Designing a minibinder against a flax S-protein homolog

An arginine stands out on this S-protein homolog from Linum (flax), offering a positive charge on a strand beside a patch of isoleucines and valines. The target shown may be one domain of the protein, and the binder has 83 residues arranged in two helices. All structures and binding effects here come from computation, and none from laboratory measurement.

Target sequence: MRKQQLFLAALTMIIILHARRATSSGRMVDVKNELSHKILIAHCGSKDDDLEGHVVLVGSSLRWGFGAVRDTLYWCNMAVEDRRLSFTAYDGNDRHISRHDVSWAVRDDGAHLLNRDGSEEQSYRREWSNNNG

Starting binder: MSEEELEEKLEELVEEFQETFEEYKEVDKPVWKVEKKMADDKKENKEELQKEHNKLMKELKKLFKKLAKLADKIQEVVKELAQ

Backbone model:
């Protein structure tokens, strides 16, 4: 096995980099790890497209593109230790999460939908599951 | 450390990370299965499902911590190699 291939494999597994074309022909979803100090395990998918689990470092993103269809739906499951969070990351029938670029920030208090200017869509905030008994 | 030593360390870390993440995914699958049954269900199996879930979550937590440590080490080595 070539060492360059091992280096690239490590970067791919730990830091999710999906090349984003500059064209306007598709949709992009970005889920960024903005936790204060922990890796994020992120598993997103649709009925036809399982992205599999990925380890996302603090400050890095799980990022993917797809062709736009009205019924497209991507869900995400996030894990940090024993805390879990599930949310709909893209929904072609919801104007706030069907934009050309949809950005989520996963933080210590939950998942946040961000606008292009960095402000938050407050009603889309999703909280971590409690460590309830 | 020399560049050669860093590359050897990176190879070892990546291999261990891959093995650990495969273990994590194999434990995560039954967690999903148990959670689906707990949500769907027959109350008759509730106690057994909860015990299985607790056991699996303990294992997931251990594997998560190991992955986090390996990821930190890999990132450090990659950063040094990029200098």

Initially, the binder's Asp28 and Glu35 form salt bridges with that arginine, the target's Arg84, while the binder's Phe17, Phe21, Tyr24 and Phe64 cover the hydrophobic patch. Each step makes substitutions in the reference, the best binder so far.

Step 1. Problem: What happens with glutamate in place of Asp28, phenylalanine in place of Trp32, threonine in place of Phe64 and asparagine in place of Leu67? Solution: The variant is predicted to bind far worse and is dropped. It has no reliable placement, so only the old contacts offer clues. Phe64, on the second helix, covers the target's Ile39, Ile41, Val80 and Glu81, and small, polar threonine probably cannot, though any of the substitutions may contribute.

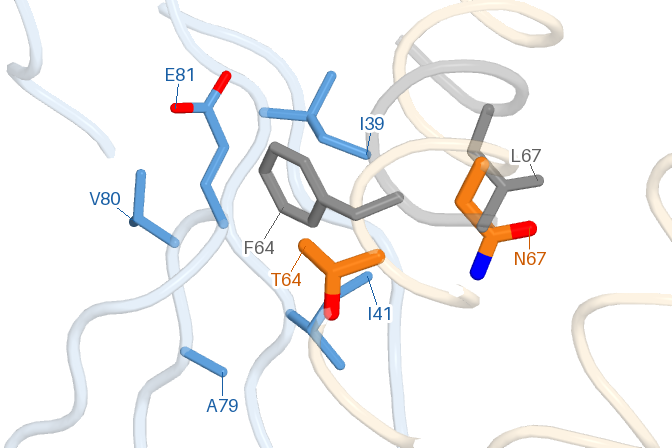
Threonine in place of Phe64 and asparagine in place of Leu67 near the target's Ile39, Ile41 and Val80, with old side chains gray, new ones orange and target residues blue. In every panel, a dashed line is a polar contact in that particular model; some don't hold up in repeat predictions, and the text doesn't count them.

Step 2. Problem: How does the binder fare with aspartate in place of Glu7, leucine in place of Glu11, methionine in place of Tyr24 and tryptophan in place of Leu81? Solution: The modelled interaction gets much weaker, and the reference stands. The pose is uncertain. Losing the Tyr24 ring against the target's Ile41 may matter, as may adding bulk where Leu81 only grazes the target's Phe7.

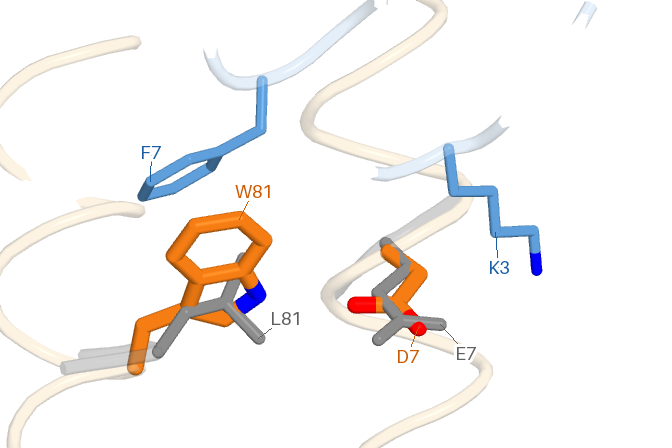
Tryptophan in place of Leu81 and aspartate in place of Glu7, overlaid on the earlier pose by the target's Lys3 and Phe7.

Step 3. Problem: What follows from alanine in place of Lys51 and tyrosine in place of Phe64, both on the second helix? Solution: This design is predicted to bind far better and becomes the reference. Tyrosine keeps the phenylalanine's packing and adds a hydrogen bond to the backbone of the target's Ile39. Position 51 has no lasting target contact either way, so the new hydroxyl is the likelier cause, outweighing the binder's Val78 leaving the target's Phe7.

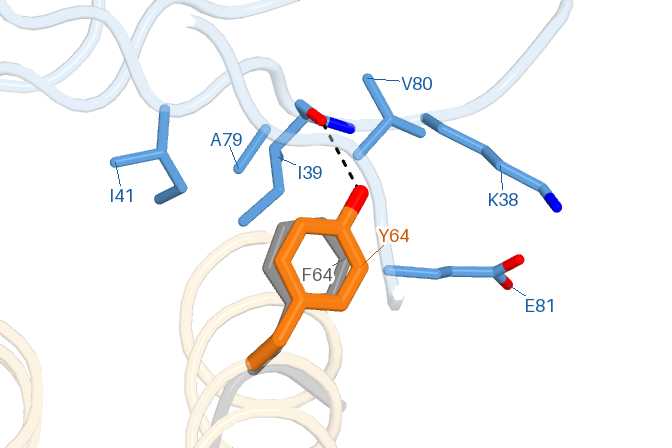
Tyrosine in place of Phe64, with the target's Ile39, Ile41, Val80 and Glu81.

Step 4. Problem: What is the effect of isoleucine in place of Tyr24 and glutamine in place of Ile74? Solution: Predicted binding is far worse, so neither is kept. No dependable pose emerges. Isoleucine may lack the reach of Tyr24 toward the target's Ile41. Ile74 has no steady target contact, but a polar replacement could loosen the binder's own fold.

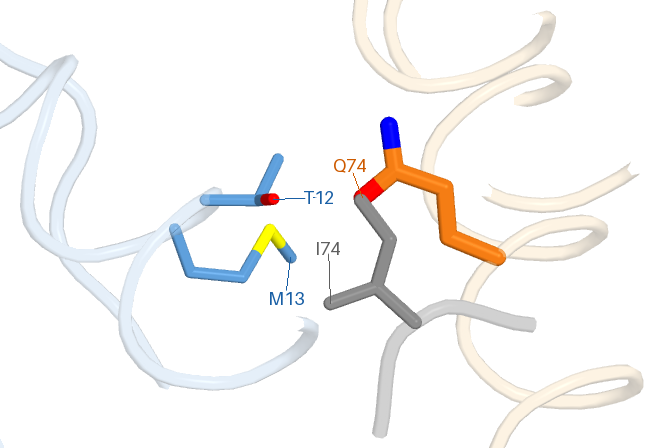
Glutamine in place of Ile74, with the target's Thr12 and Met13.

Step 5. Problem: What do lysine in place of Glu7 and tyrosine in place of Asp28 do on the first helix? Solution: They make the modelled interaction much weaker and are discarded. Tyr28 rests on the target's His43 but gives up the salt bridge to Arg84. Lys7 still touches the target's Leu6 but leaves Lys3, and the binder's Glu11 loses its salt bridge to the target's Arg2. Both substitutions remove negative charge near positive target residues, a plausible cost.

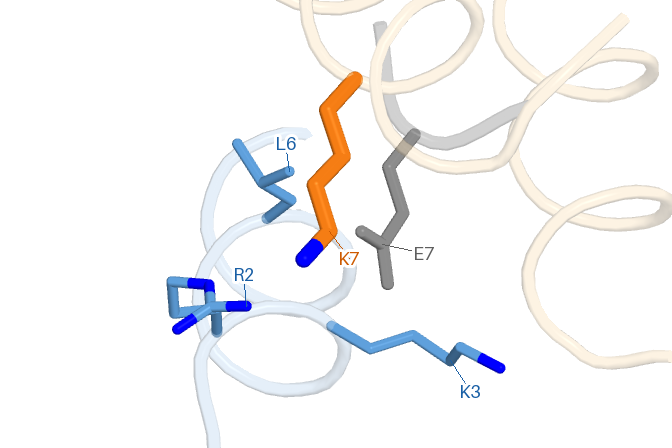
Lysine in place of Glu7, with the target's Arg2, Lys3 and Leu6.

Step 6. Problem: What comes of alanine in place of Val14 and tyrosine in place of Phe21? Solution: The pair is predicted to bind far worse and is set aside. Ala14 still meets the target's Met13. Tyr21 gains a hydrogen bond to the target's Gly53 backbone but loses the packing on Ile41 and His54. Unlike in step 3, the hydroxyl seems to pull the ring out of its seat.

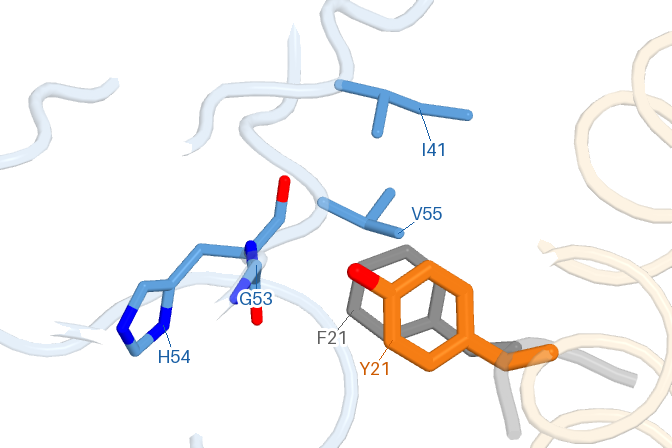
Tyrosine in place of Phe21, with the target's Ile41, Gly53, His54 and Val55.

Step 7. Problem: How does binding respond to glutamate in place of Trp32 and valine in place of Ala71? Solution: The modelled interaction gets stronger, giving a new reference. Trp32 lies against the target's Asn77 and Arg84, whereas glutamate keeps the Asn77 contact and hydrogen-bonds to His43, plausibly suiting this polar area. On the second helix, valine settles on the target's Ile39, which alanine only brushes. Either substitution could supply the gain.

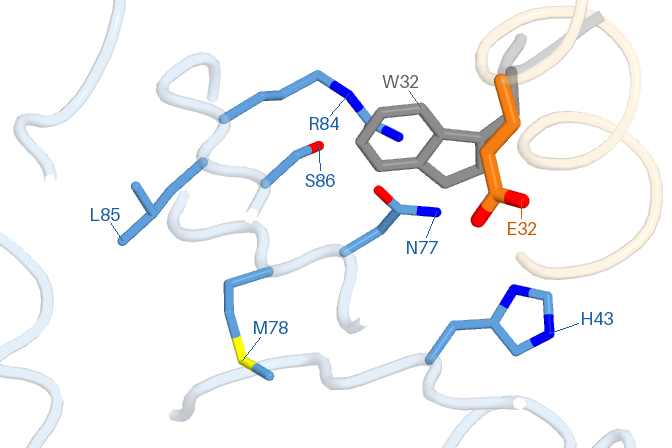
Glutamate in place of Trp32, with the target's His43, Asn77 and Arg84.

Step 8. Problem: What about glutamine in place of Leu67 and tryptophan in place of Leu81? Solution: Binding is predicted to be far worse, and both leucines stay. The variant cannot be placed reliably, and the old contacts explain little: Leu67 just skims the target's Ile39 and Ile41, and Leu81 its Phe7. Each position also changes in an earlier losing variant, so neither can be singled out.

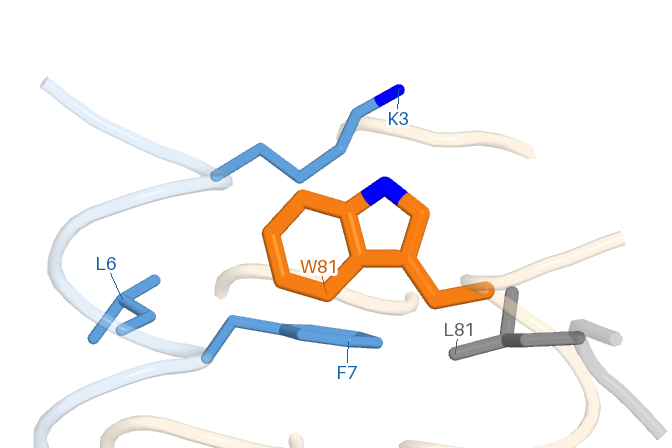
Tryptophan in place of Leu81, with the target's Lys3, Leu6 and Phe7.

Step 9. Problem: Where do asparagine in place of Val71 and aspartate in place of Glu76 lead? Solution: Predicted binding stays about the same, as does the reference. Asn71 lies on the target's Ile39 as valine does, although the binder's Ala68 loses that contact. Position 76 stays clear of the target. Apparently position 71 need not be hydrophobic.

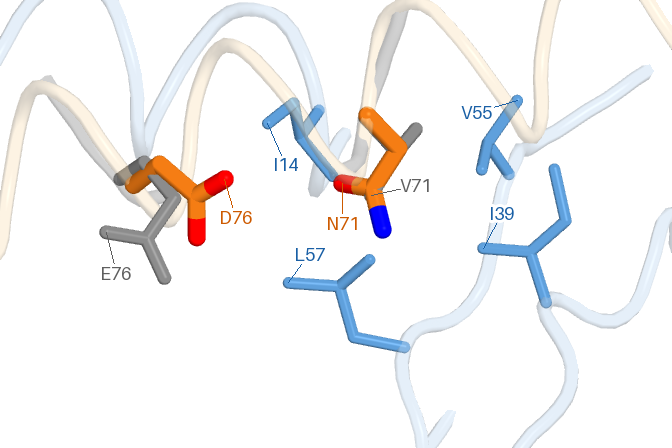
Asparagine in place of Val71 and aspartate in place of Glu76, with the target's Ile39, Val55 and Leu57.

Step 10. Problem: What results from aspartate in place of Glu11 and lysine in place of Glu35? Solution: The modelled interaction gets weaker, and the variant is dropped. Asp11 picks up the target's Leu6, but Lys35 abandons the salt bridge with Arg84, as expected between like charges. The binder's Glu32, about a turn away, also loses the target's His43 and Asn77.

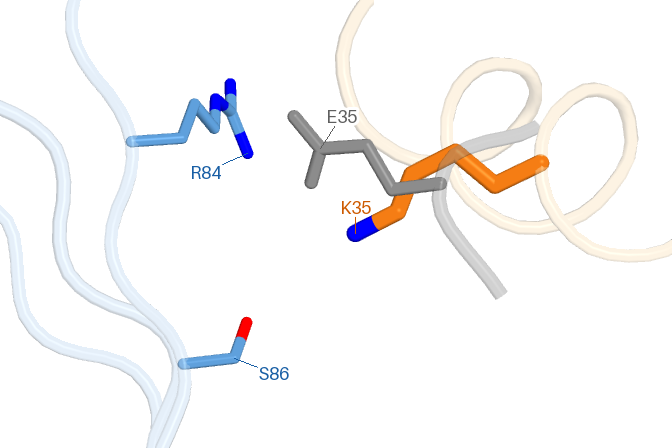
Lysine in place of Glu35, with the target's Arg84 and Ser86.

Step 11. Problem: What changes with methionine in place of Leu10 and isoleucine in place of Val14? Solution: The design is predicted to bind about as well, and the reference is retained. Met10 newly reaches the target's Leu6 and Phe7, and Ile14 its Met13. Extra hydrophobic contact with this helical part of the target seems to add little.

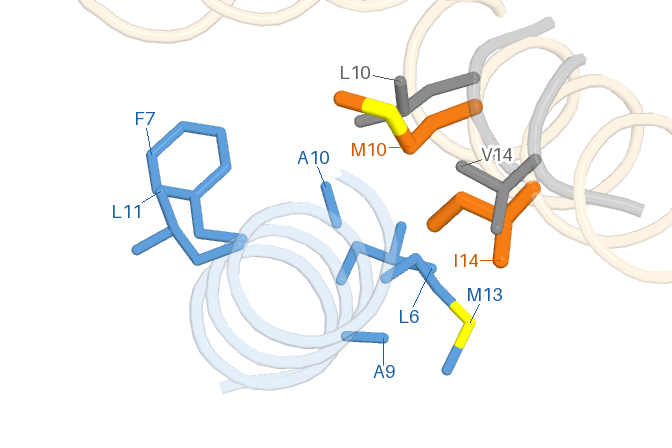
Isoleucine in place of Val14 and methionine in place of Leu10, with the target's Leu6, Phe7 and Met13.

Step 12. Problem: How do aspartate in place of Glu7, valine in place of Leu10, glutamine in place of Glu35 and isoleucine in place of Leu81 fare together? Solution: They are predicted to bind worse and are not kept. Asp7 still touches the target's Lys3, and Val10 reaches its Phe7 as position 81 withdraws. Neutral Gln35 hardly meets the target's Arg84, and the binder's Glu32 again loses its partners. With step 10, this suggests that position 35 needs its negative charge.

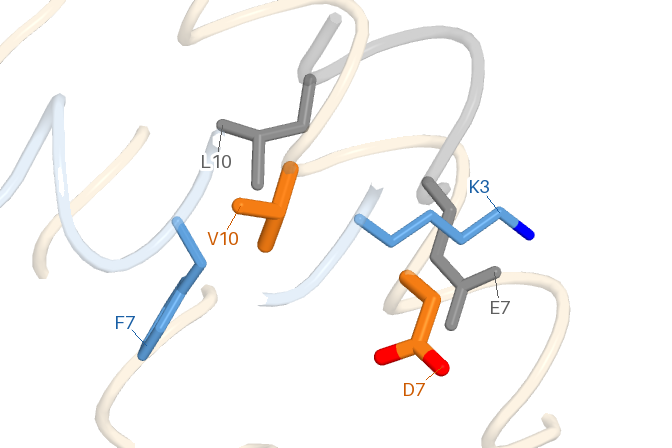
Aspartate in place of Glu7 and valine in place of Leu10, with the target's Lys3 and Phe7.

Step 13. Problem: What happens with lysine in place of Glu7 and isoleucine in place of Lys25? Solution: The modelled interaction gets weaker, leaving the reference unchanged. Lys7 parts from the target's Lys3, perhaps through repulsion, while Ile25 only grazes its Gly53. The binder's Glu32 also loses the target's His43 and Asn77, for no obvious reason.

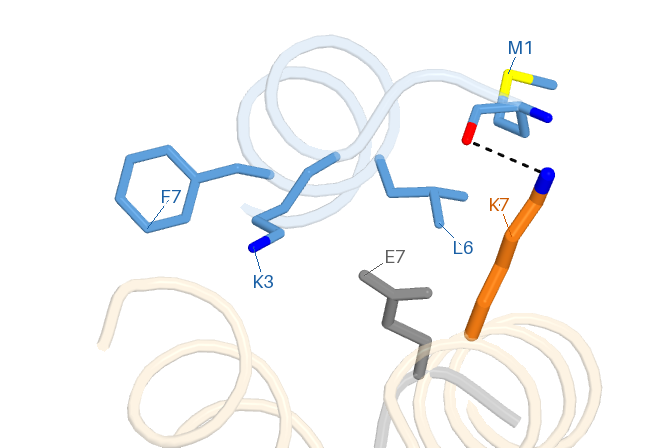
Lysine in place of Glu7, with the target's Lys3, Leu6 and Phe7.

Step 14. Problem: What follows from methionine in place of Phe17 and phenylalanine in place of Tyr64? Solution: Predicted binding is far worse, and both are rejected. Phe64 packs as before but cannot hydrogen-bond to the target's Ile39 backbone. Met17 leaves the target's Val55 and only brushes Ile14, and the binder's Glu32 contacts go too. The result agrees with step 3 on the hydroxyl, though losing the Phe17 ring may share the blame.

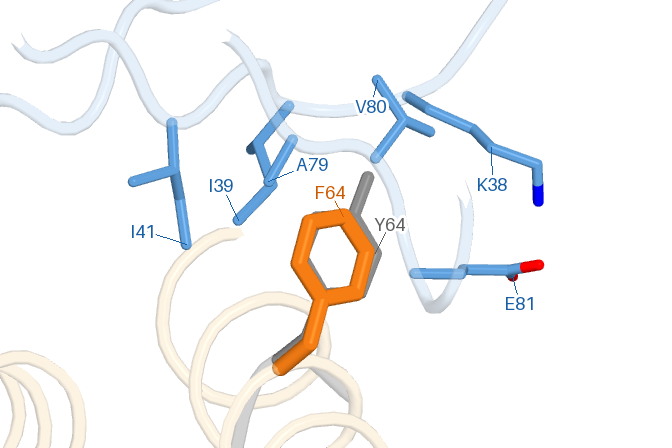
Phenylalanine in place of Tyr64, with the target's Ile39, Ile41, Val80 and Glu81.

Step 15. Problem: What is the effect of glutamine in place of Glu3 and phenylalanine in place of Ala68? Solution: The variant is predicted to bind worse and is set aside. Gln3 loses a faint contact with the target's Lys3. Phe68 keeps alanine's contact with the target's Ile39 and adds Lys38, so the contacts alone do not explain the loss. A large ring may crowd this loop.

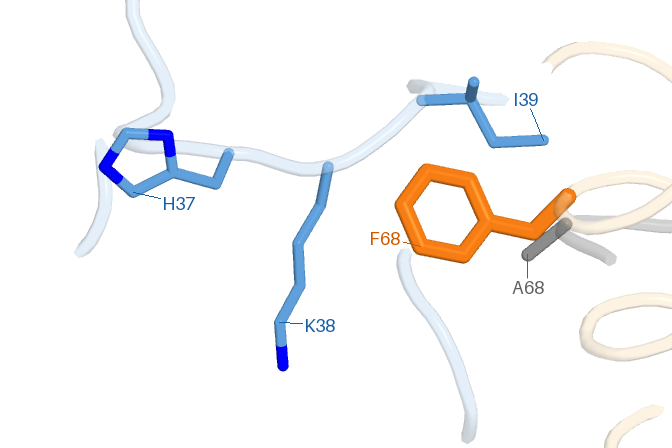
Phenylalanine in place of Ala68, with the target's His37, Lys38 and Ile39.

Step 16. Problem: What do tyrosine in place of Met57, methionine in place of Tyr64, methionine in place of Leu67 and tyrosine in place of Ala82 do on the second helix? Solution: The modelled interaction gets much weaker, so the reference holds. No trustworthy pose remains. Met64 has neither the ring nor the hydroxyl that meet the target's Ile39, a likely cost, and Tyr57 may fit poorly where methionine lies on the target's Asp82 and Arg84.

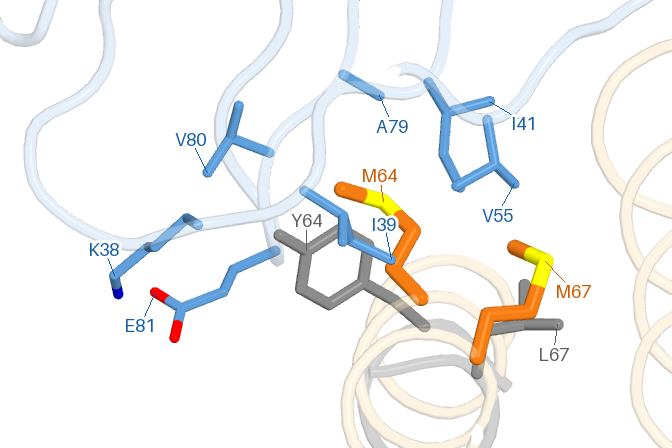
Methionine in place of both Tyr64 and Leu67, overlaid on the earlier pose by the target's Ile39, Ile41 and Val80.

Step 17. Problem: What comes of tryptophan in place of Phe17, serine in place of Tyr24, leucine in place of Glu35 and valine in place of Ala68? Solution: The binder is predicted to bind far worse, and none is kept. Its placement is unclear. The original residues meet the target's Val55, Ile41, Arg84 and Ile39 respectively, so altered packing and the loss of an acid could both contribute.

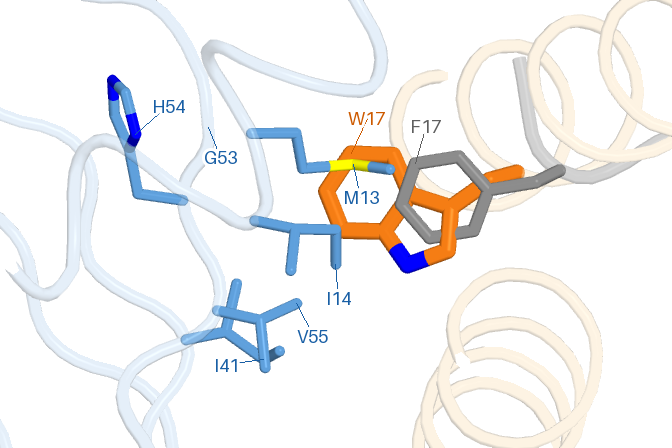
Tryptophan in place of Phe17, with the target's Met13, Ile14 and Val55.

Step 18. Problem: How does binding respond to glutamate in place of Val14, asparagine in place of Asp28, threonine in place of Lys61 and serine in place of Ala68? Solution: The modelled interaction gets stronger, and this becomes the reference. Asn28 trades the salt bridge with the target's Arg84 for a hydrogen bond. Thr61 stays against the target's Asp82 without lysine's salt bridge. Ser68 remains on the target's Ile39, and Glu14 lightly touches its Ala10. These contacts do not clearly explain the gain, but they suggest that some salt bridges are dispensable.

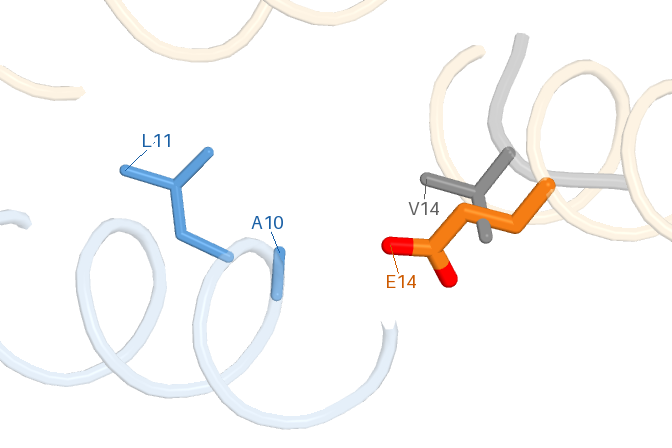
Glutamate in place of Val14, with the target's Ala10 and Leu11.

The design from step 18 is the best overall. It carries the substitutions from steps 3, 7 and 18, has a confidently modelled interface and is predicted to bind far better than the starting binder.

Final binder: MSEEELEEKLEELEEEFQETFEEYKEVNKPVEKVEKKMADDKKENKEELQAEHNKLMKELTKLYKKLSKLVDKIQEVVKELAQ

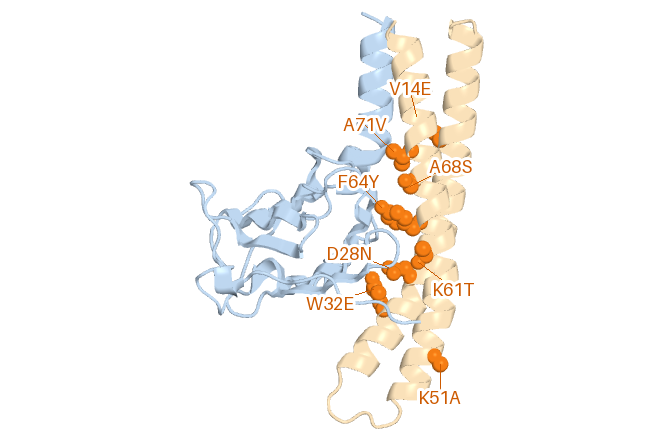
The final complex, with the target pale blue, the binder pale orange and side chains that differ from the start as orange spheres.

What does this target want? Since substitutions always come in groups, each preference is an inference. Over the target's Ile39, Ile41 and Val55, the predictions favor aromatic binder residues: phenylalanine at 17 and 21, tyrosine at 24, and especially tyrosine at 64, whose hydroxyl can reach the target's backbone. Beside the target's Ile39, they favor a small side chain at binder position 68 and accept valine or asparagine at 71.

Around the target's Arg84, His43 and Asn77, they favor polar binder residues: glutamate at 32 and 35, and a short hydrogen-bonding partner such as asparagine or aspartate at 28. They count against removing the binder's aromatic rings over the hydrophobic patch, adding a hydroxyl at 21, losing the acid at 35, placing lysine at 7, making 67 polar, or adding bulk at 28, 68 or 81.